# Mutating a minibinder against a Coccomyxa DOT1 domain-containing protein

Our target was a DOT1 domain-containing protein from Coccomyxa.

Target sequence: MARTYGEILESSFADVFALCDEDTLFLDVGSGRGLITAASVQQGGCYRAIGIEKYNDKLQESQELLASLPEDVQSKIEFLLGDFNDHDLTAMLQSYACTSLLMFCNNLAFQQGTNMRMSKNFRRAMNALPSVKITVVATTPLEALSDRLTDTISLDMTWAPGHMSQVYTWHGLSDVKAGVAA

Starting minibinder: SSERFEKVFRRQRRRARNMGLGISDDELRAIVSTALAETIAASEREGFTETQFLRYAWKAVNRLIAAR

Predicted complex (target, then binder):
Amino acid sequence: MARTYGEILESSFADVFALCDEDTLFLDVGSGRGLITAASVQQGGCYRAIGIEKYNDKLQESQELLASLPEDVQSKIEFLLGDFNDHDLTAMLQSYACTSLLMFCNNLAFQQGTNMRMSKNFRRAMNALPSVKITVVATTPLEALSDRLTDTISLDMTWAPGHMSQVYTWHGLSDVKAGVAA
Amino acid sequence: SSERFEKVFRRQRRRARNMGLGISDDELRAIVSTALAETIAASEREGFTETQFLRYAWKAVNRLIAAR
């Protein structure tokens, strides 16, 4: 029996990439076959991208995608086998000298306990790294992060066009609006 | 500010190279400047949230690149 949990459609990649800047590490939790992860570097101009995927067959598809990309794009992208919640997010961000993170979480099929652990690990990293600008885009609400909800956006998903998704922020998306006004 | 403009420009240059668009630096600077000015004007009229501002600016850059 096939599992149904879907993915974001290319028509909405731009809506996610608009929230990045040139220094952004793009982190895809449950990266699947890696389409938005790879696109964040190639089409989105992000500094680096990481996809984390627990299923080996999907990870293998993402590695095949990676191998098809130009080498200078390929060198900025990494796919990791495993569960996001087994990673030390603080150490990961420090190892990349990251100043900006966009985390894309297609968490529709995640159990509430998984979402809670993810949110808790997130807060630990945020508190440890107060200078890192962080945006989380989640397709299902992360109730433990509700105090950080700053917007909603509609994303086209394989199961639904215009799926209302949540944007959570820490440490601001500080200068886009103000920098042009000056 | 000029620092903010330069960061946006550098990201768009990286993006253009990664996509193979063949656009000159001068042409791209003009596009980014125009896109940001349009977005500011629209935001002043409609009161964009930060997310709305960023998405509008991104679409403006895409449209201007496509029009060249």
């Amino acid at each position: 029996m096939a599992r149904t949990y879907g993915e974001i459609l290319e028509s909405s990649f731009a809506d996610v990439f608009a929230l990045c800047d040139e220094d952004t590490l793009f982190l895809d939790v449950g990266s699947g076959r890696g389409l938005i992860t790879a696109a964040s570097v190639q089409q989105g101009g992000c500094y680096r991208a990481i996809g984390i995927e627990k299923y080996n067959d999907k990870l293998q598809e993402s590695q095949e995608l990676l191998a098809s990309l130009p080498e200078d794009v390929q060198s900025k992208i990494e796919f990791l086998l495993g569960d996001f919640n087994d990673h030390d997010l603080t150490a990961m961000l420090q190892s990349y000298a990251c100043t900006s993170l966009l985390m894309f979480c297609n968490n529709l099929a995640f159990q509430q306990g998984t979402n809670m652990r993810m949110s808790k690990n997130f807060r630990r990293a945020m508190n440890a790294l107060p200078s890192v600008k962080i945006t989380v885009v989640a397709t299902t609400p992360l109730e433990a992060l509700s105090d950080r909800l700053t917007d909603t956006i509609s994303l086209d998903m394989t199961w639904a066009p215009g799926h209302m998704s949540q944007v959570y922020t820490w440490h601001g998306l500080s200068d886009v609006k103000a920098g042009v006004a000056a | 500010s000029s620092e903010r403009f330069e960061k946006v420009f550098r990201r768009q240059r990286r993006r253009a190279r990664n996509m193979g668009l063949g656009i000159s630096d001068d042409e791209l600077r003009a596009i980014v400047s125009t896109a940001l000015a349009e977005t500011i004007a629209a935001s002043e009229r409609e009161g964009f949230t930060e997310t709305q501002f960023l998405r509008y600016a991104w679409k403006a850059v895409n449209r201007l690149i496509a029009a060249r």

Every structure and every shift in binding here was a computed prediction, unchecked by experiment.

## R to I at position 4

We begin in the binder's first helix, where R to I at position 4 was predicted to bind far more weakly than the start. R4 had only grazed target G179, and isoleucine found no lasting partner. Elsewhere, binder K7 lost its salt bridge to target D23, and binder T49 and T51 lost contacts with target D151, possibly reflecting a shifted pose.

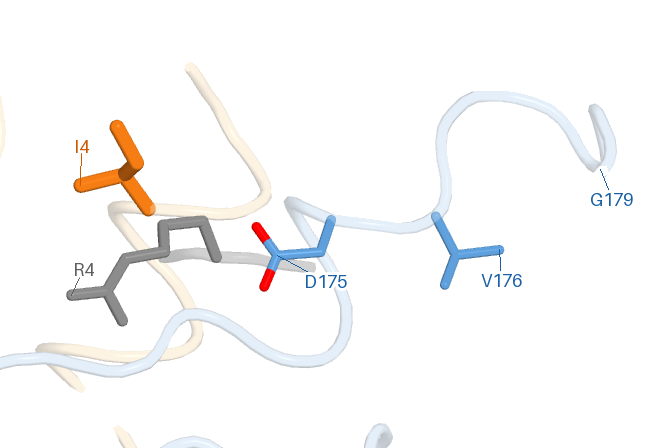
R to I at position 4 near target G179, with the old side chain gray, the new one orange and target residues blue. Dashes in these pictures mark polar contacts in a single prediction; the text follows the consensus of the predictions, so the two can differ.

## R to M at position 14

Further along that helix, R to M at position 14 also ranked much worse. R14 had lain against target G45 and hydrogen-bonded to the target backbone there and at E22. Methionine cannot donate such bonds, and the variant could not be placed reliably.

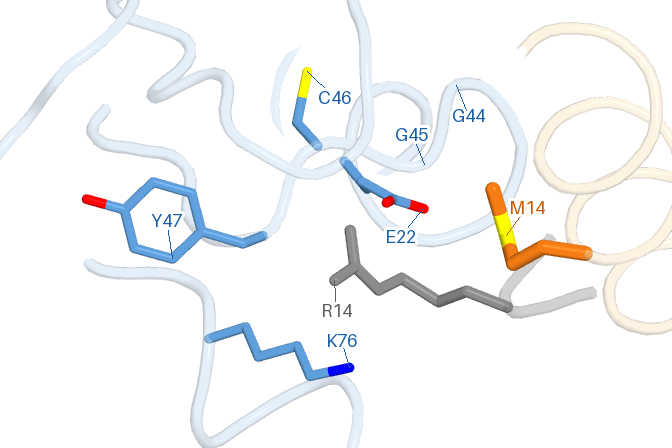
R to M at position 14, with target E22, G45 and K76.

## E to M at position 50

In the third helix, E to M at position 50 came out ahead in the prediction. Glutamate had made no persistent contact, whereas methionine rested against target L173 and K177, plausibly adding hydrophobic contact. This became the best design so far.

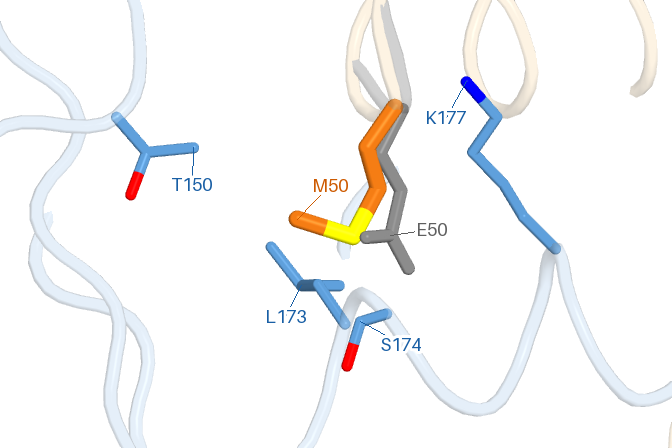
E to M at position 50, with target L173 and K177.

## R to K at position 11

Back in the first helix, R to K at position 11 was expected to hurt badly. R11 had hydrogen-bonded to the target backbone at F17, C20 and G44. Lysine kept the charge but lost the G44 bond and contact with target G45, suggesting that hydrogen-bond geometry mattered more than charge.

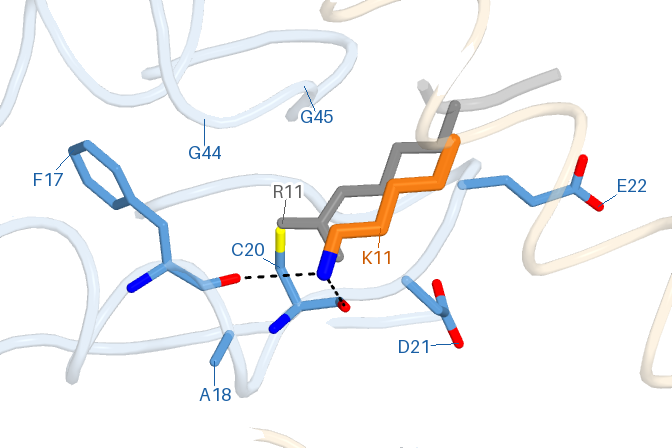
R to K at position 11, with target F17, C20, G44 and G45.

## R to Q at position 15

With R to Q at position 15, the modelled interaction got much weaker. From the first helix, R15 had leaned on target Q43 and hydrogen-bonded to its backbone. Glutamine, shorter and neutral, perhaps could not do the same, and no dependable complex emerged.

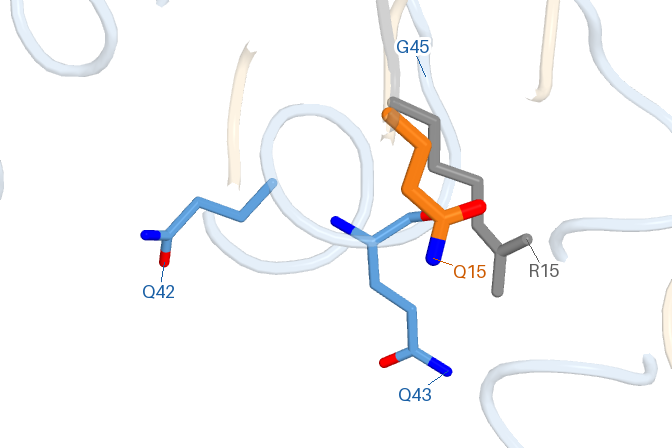
R to Q at position 15, with target Q42 and Q43.

## R to Y at position 15

What about R to Y at position 15? It too ranked far worse, leaving the binder's placement uncertain. A rigid ring was probably a poor substitute for arginine's flexible reach to the backbone of target Q43.

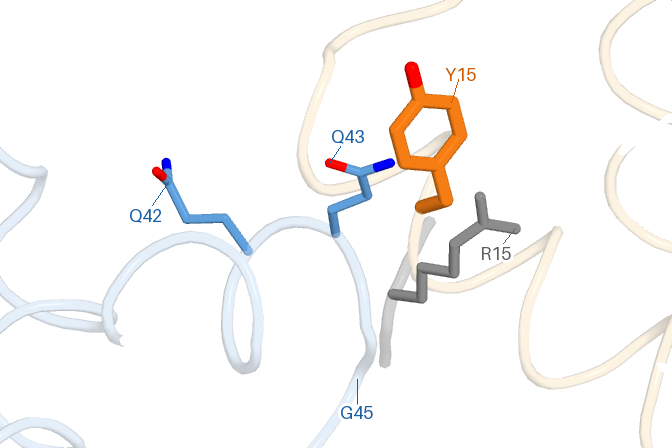
R to Y at position 15, with target Q43 and G45.

## N to K at position 18

A turn along the helix, N to K at position 18 came out far behind in the prediction. N18 had hydrogen-bonded to the backbone of target V41 while touching Q42 and V73. Lysine may have been too long for that spot, though the model gave no trustworthy arrangement to inspect.

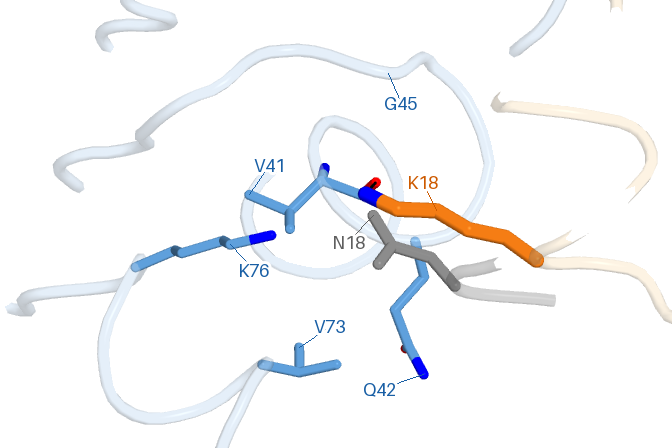
N to K at position 18, with target V41, Q42 and V73.

## L to V at position 54

In the third helix, L to V at position 54 was predicted to weaken binding sharply. Leucine had touched target A18, L19 and V176, but valine reached only A18, and binder F53 lost target V180. The shorter side chain apparently underfilled this hydrophobic patch.

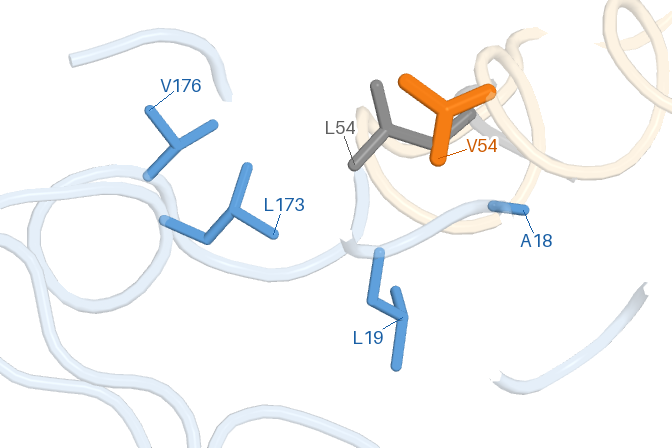
L to V at position 54, with target A18, L19 and V176.

## R to K at position 14

Even a conservative mutation, R to K at position 14, ranked far worse. Lysine kept the backbone hydrogen bond to target E22 but lost the one to G45, and binder R11 slipped off G45 too. Arginine's broad, flat tip may have suited this loop better.

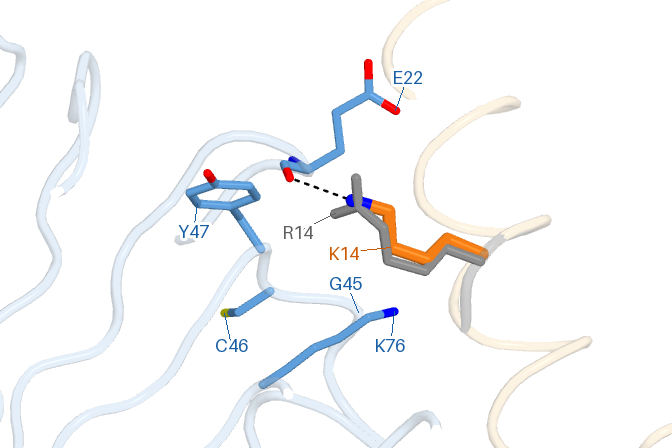
R to K at position 14, with target E22 and G45.

## R to E at position 14, M to E at position 50

Together, R to E at position 14 and M to E at position 50 were expected to hurt greatly. Binder E14 formed a salt bridge with target K76, and binder E50 with target K133. But arginine's backbone bonds and methionine's packing disappeared, and the new charge pairs apparently could not compensate.

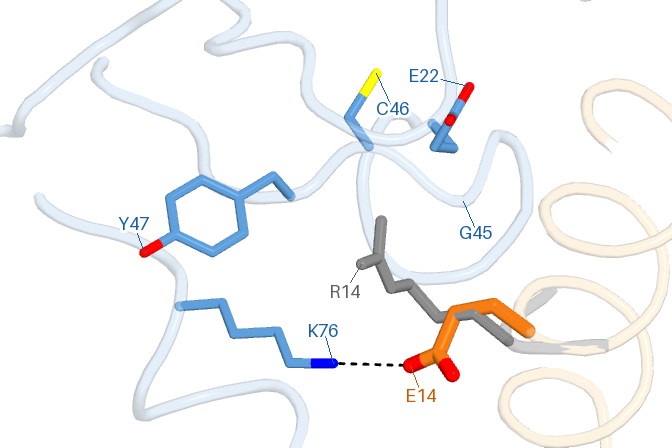
R to E at position 14, with target E22, G45 and K76.

## R to Q at position 14, F to I at position 53

Pairing R to Q at position 14 with F to I at position 53 made the modelled interaction far weaker. R14 had gripped the target backbone, and F53, in the third helix, had touched target V180. Without a credible complex, the two effects could not be separated.

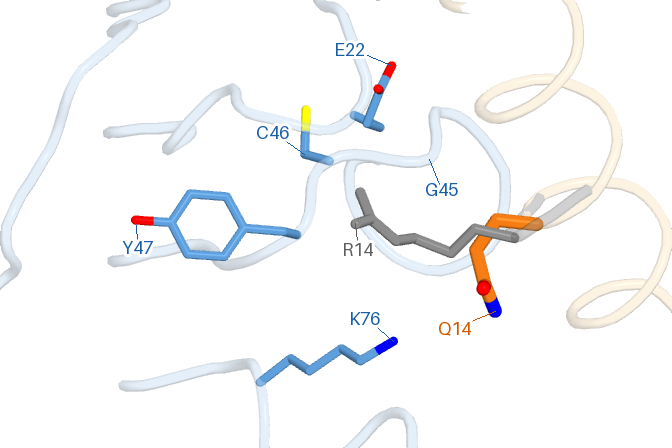
R to Q at position 14, with target E22 and G45.

## W to F at position 58

Also in the third helix, W to F at position 58 was predicted to bind more tightly. Phenylalanine kept tryptophan's contacts with target A14, F17 and A18, giving up G44. Binder R14 gained packing against target E22, and binder K59 against target A14, so the smaller ring may have let the helices settle closer. It joined M50 in the best design so far.

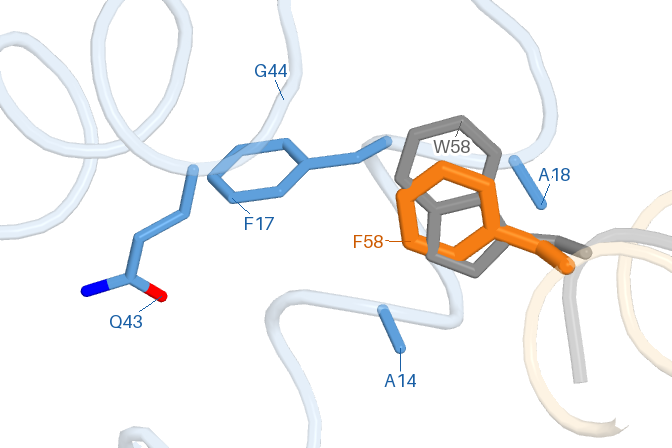
W to F at position 58, with target A14, F17, A18 and G44.

## R to M at position 4, R to F at position 10

In the first helix, R to M at position 4 plus R to F at position 10 ranked much worse. R4 had touched target G179, and R10 had formed a salt bridge with target E22, which phenylalanine cannot make. The binding mode became uncertain, and either mutation could have contributed.

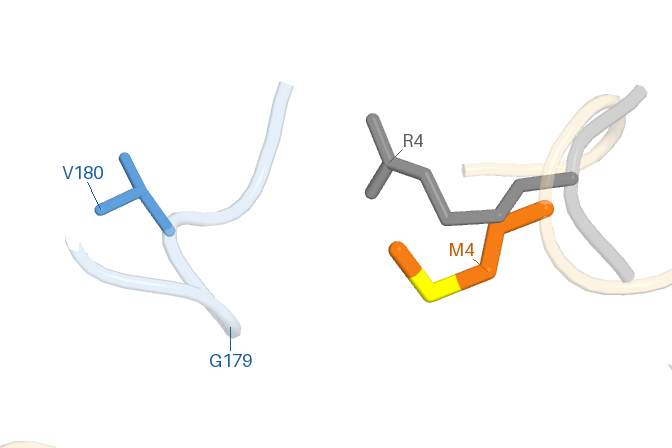
R to M at position 4, with target G179 and V180.

## R to Y at position 15, with F58 present

Tried on this newer background, R to Y at position 15 again fell far behind in the prediction. Here R15 had touched target G44 as well as bonding to Q43. Tyrosine once more left the binder without a convincing placement.

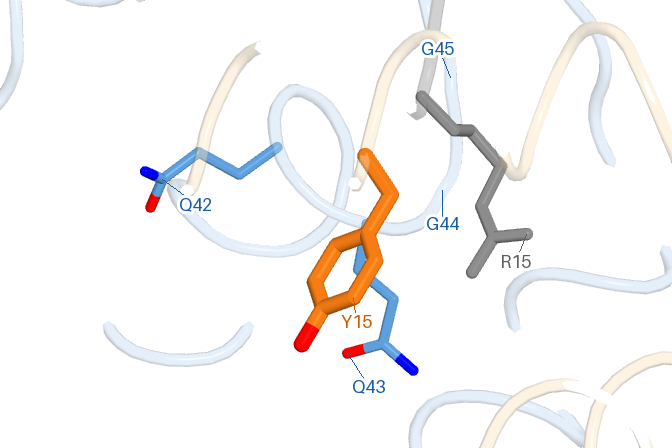
R to Y at position 15, with target Q43 and G44.

## R to Q at position 11, Q to S at position 52

The variant combining R to Q at position 11 and Q to S at position 52 ranked better. Unlike lysine, glutamine preserved the hydrogen bonds to the target backbone at F17, C20 and G44, although it packed less widely than arginine. In the third helix, S52 brushed target D151, where Q52 had lacked a stable partner.

Some contacts vanished, including binder R14's bond to target G45, so the contacts did not explain the gain, and neither mutation could be credited alone. Both entered the best design so far.

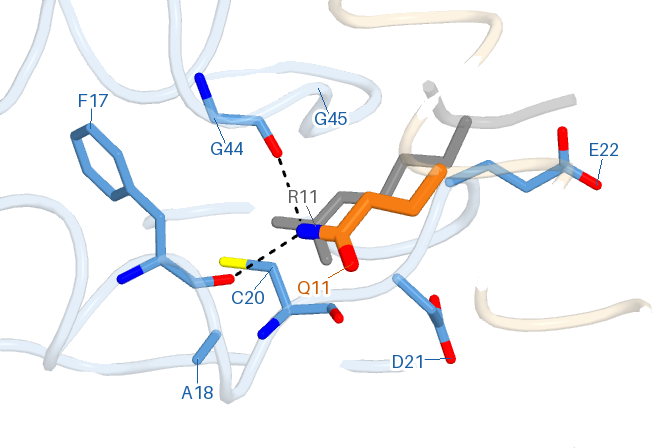
R to Q at position 11, with target F17, C20 and G44.

## Q to N at position 11, R to P at position 14

Q to N at position 11 with R to P at position 14 was expected to hurt severely. The shorter asparagine missed target G44. Proline touched target E22 and G45 but lost the E22 hydrogen bond, and may have strained the helix. Binder R10 gained salt bridges to target D21 and D23, while binder K7 lost D21.

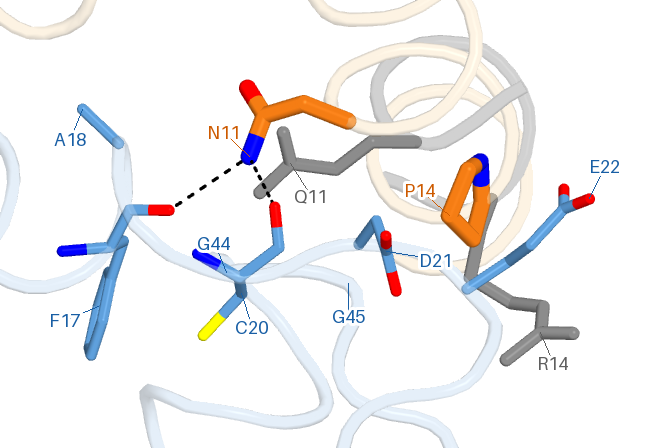
Q to N at position 11 and R to P at position 14, with target E22, G44 and G45.

## What the predictions favored

The best design overall carried Q11, M50, S52 and F58. It ranked far better than the start, with a confidently modelled interface.

Final sequence: SSERFEKVFRQQRRRARNMGLGISDDELRAIVSTALAETIAASEREGFTMTSFLRYAFKAVNRLIAAR

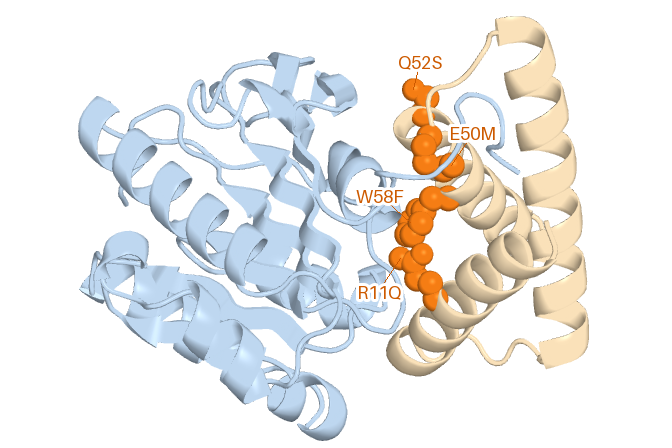
The final complex, with the target pale blue, the binder pale orange and the mutated side chains as orange spheres.

So what did this target want? From the binder's first helix, the predictions favored hydrogen bonds to the target backbone: glutamine or arginine at 11 reaching F17, C20 and G44, arginine at 14 for E22, arginine at 15 for Q43, and asparagine at 18 for V41. Binder K7, R10, R55 and K59 supplied positive charges opposite target D21, E22 and D15.

From the third helix, they favored well-sized hydrophobic side chains: methionine at 50 against target L173, leucine at 54 against A18, and phenylalanine at 58 over A14, F17 and A18.

They argued against lysine at 11, 14 or 18, shortening L54, and replacing R14, R15 or even the peripheral R4. Keeping a charge, or adding a salt bridge, did not appear to make up for losing a well-placed backbone hydrogen bond.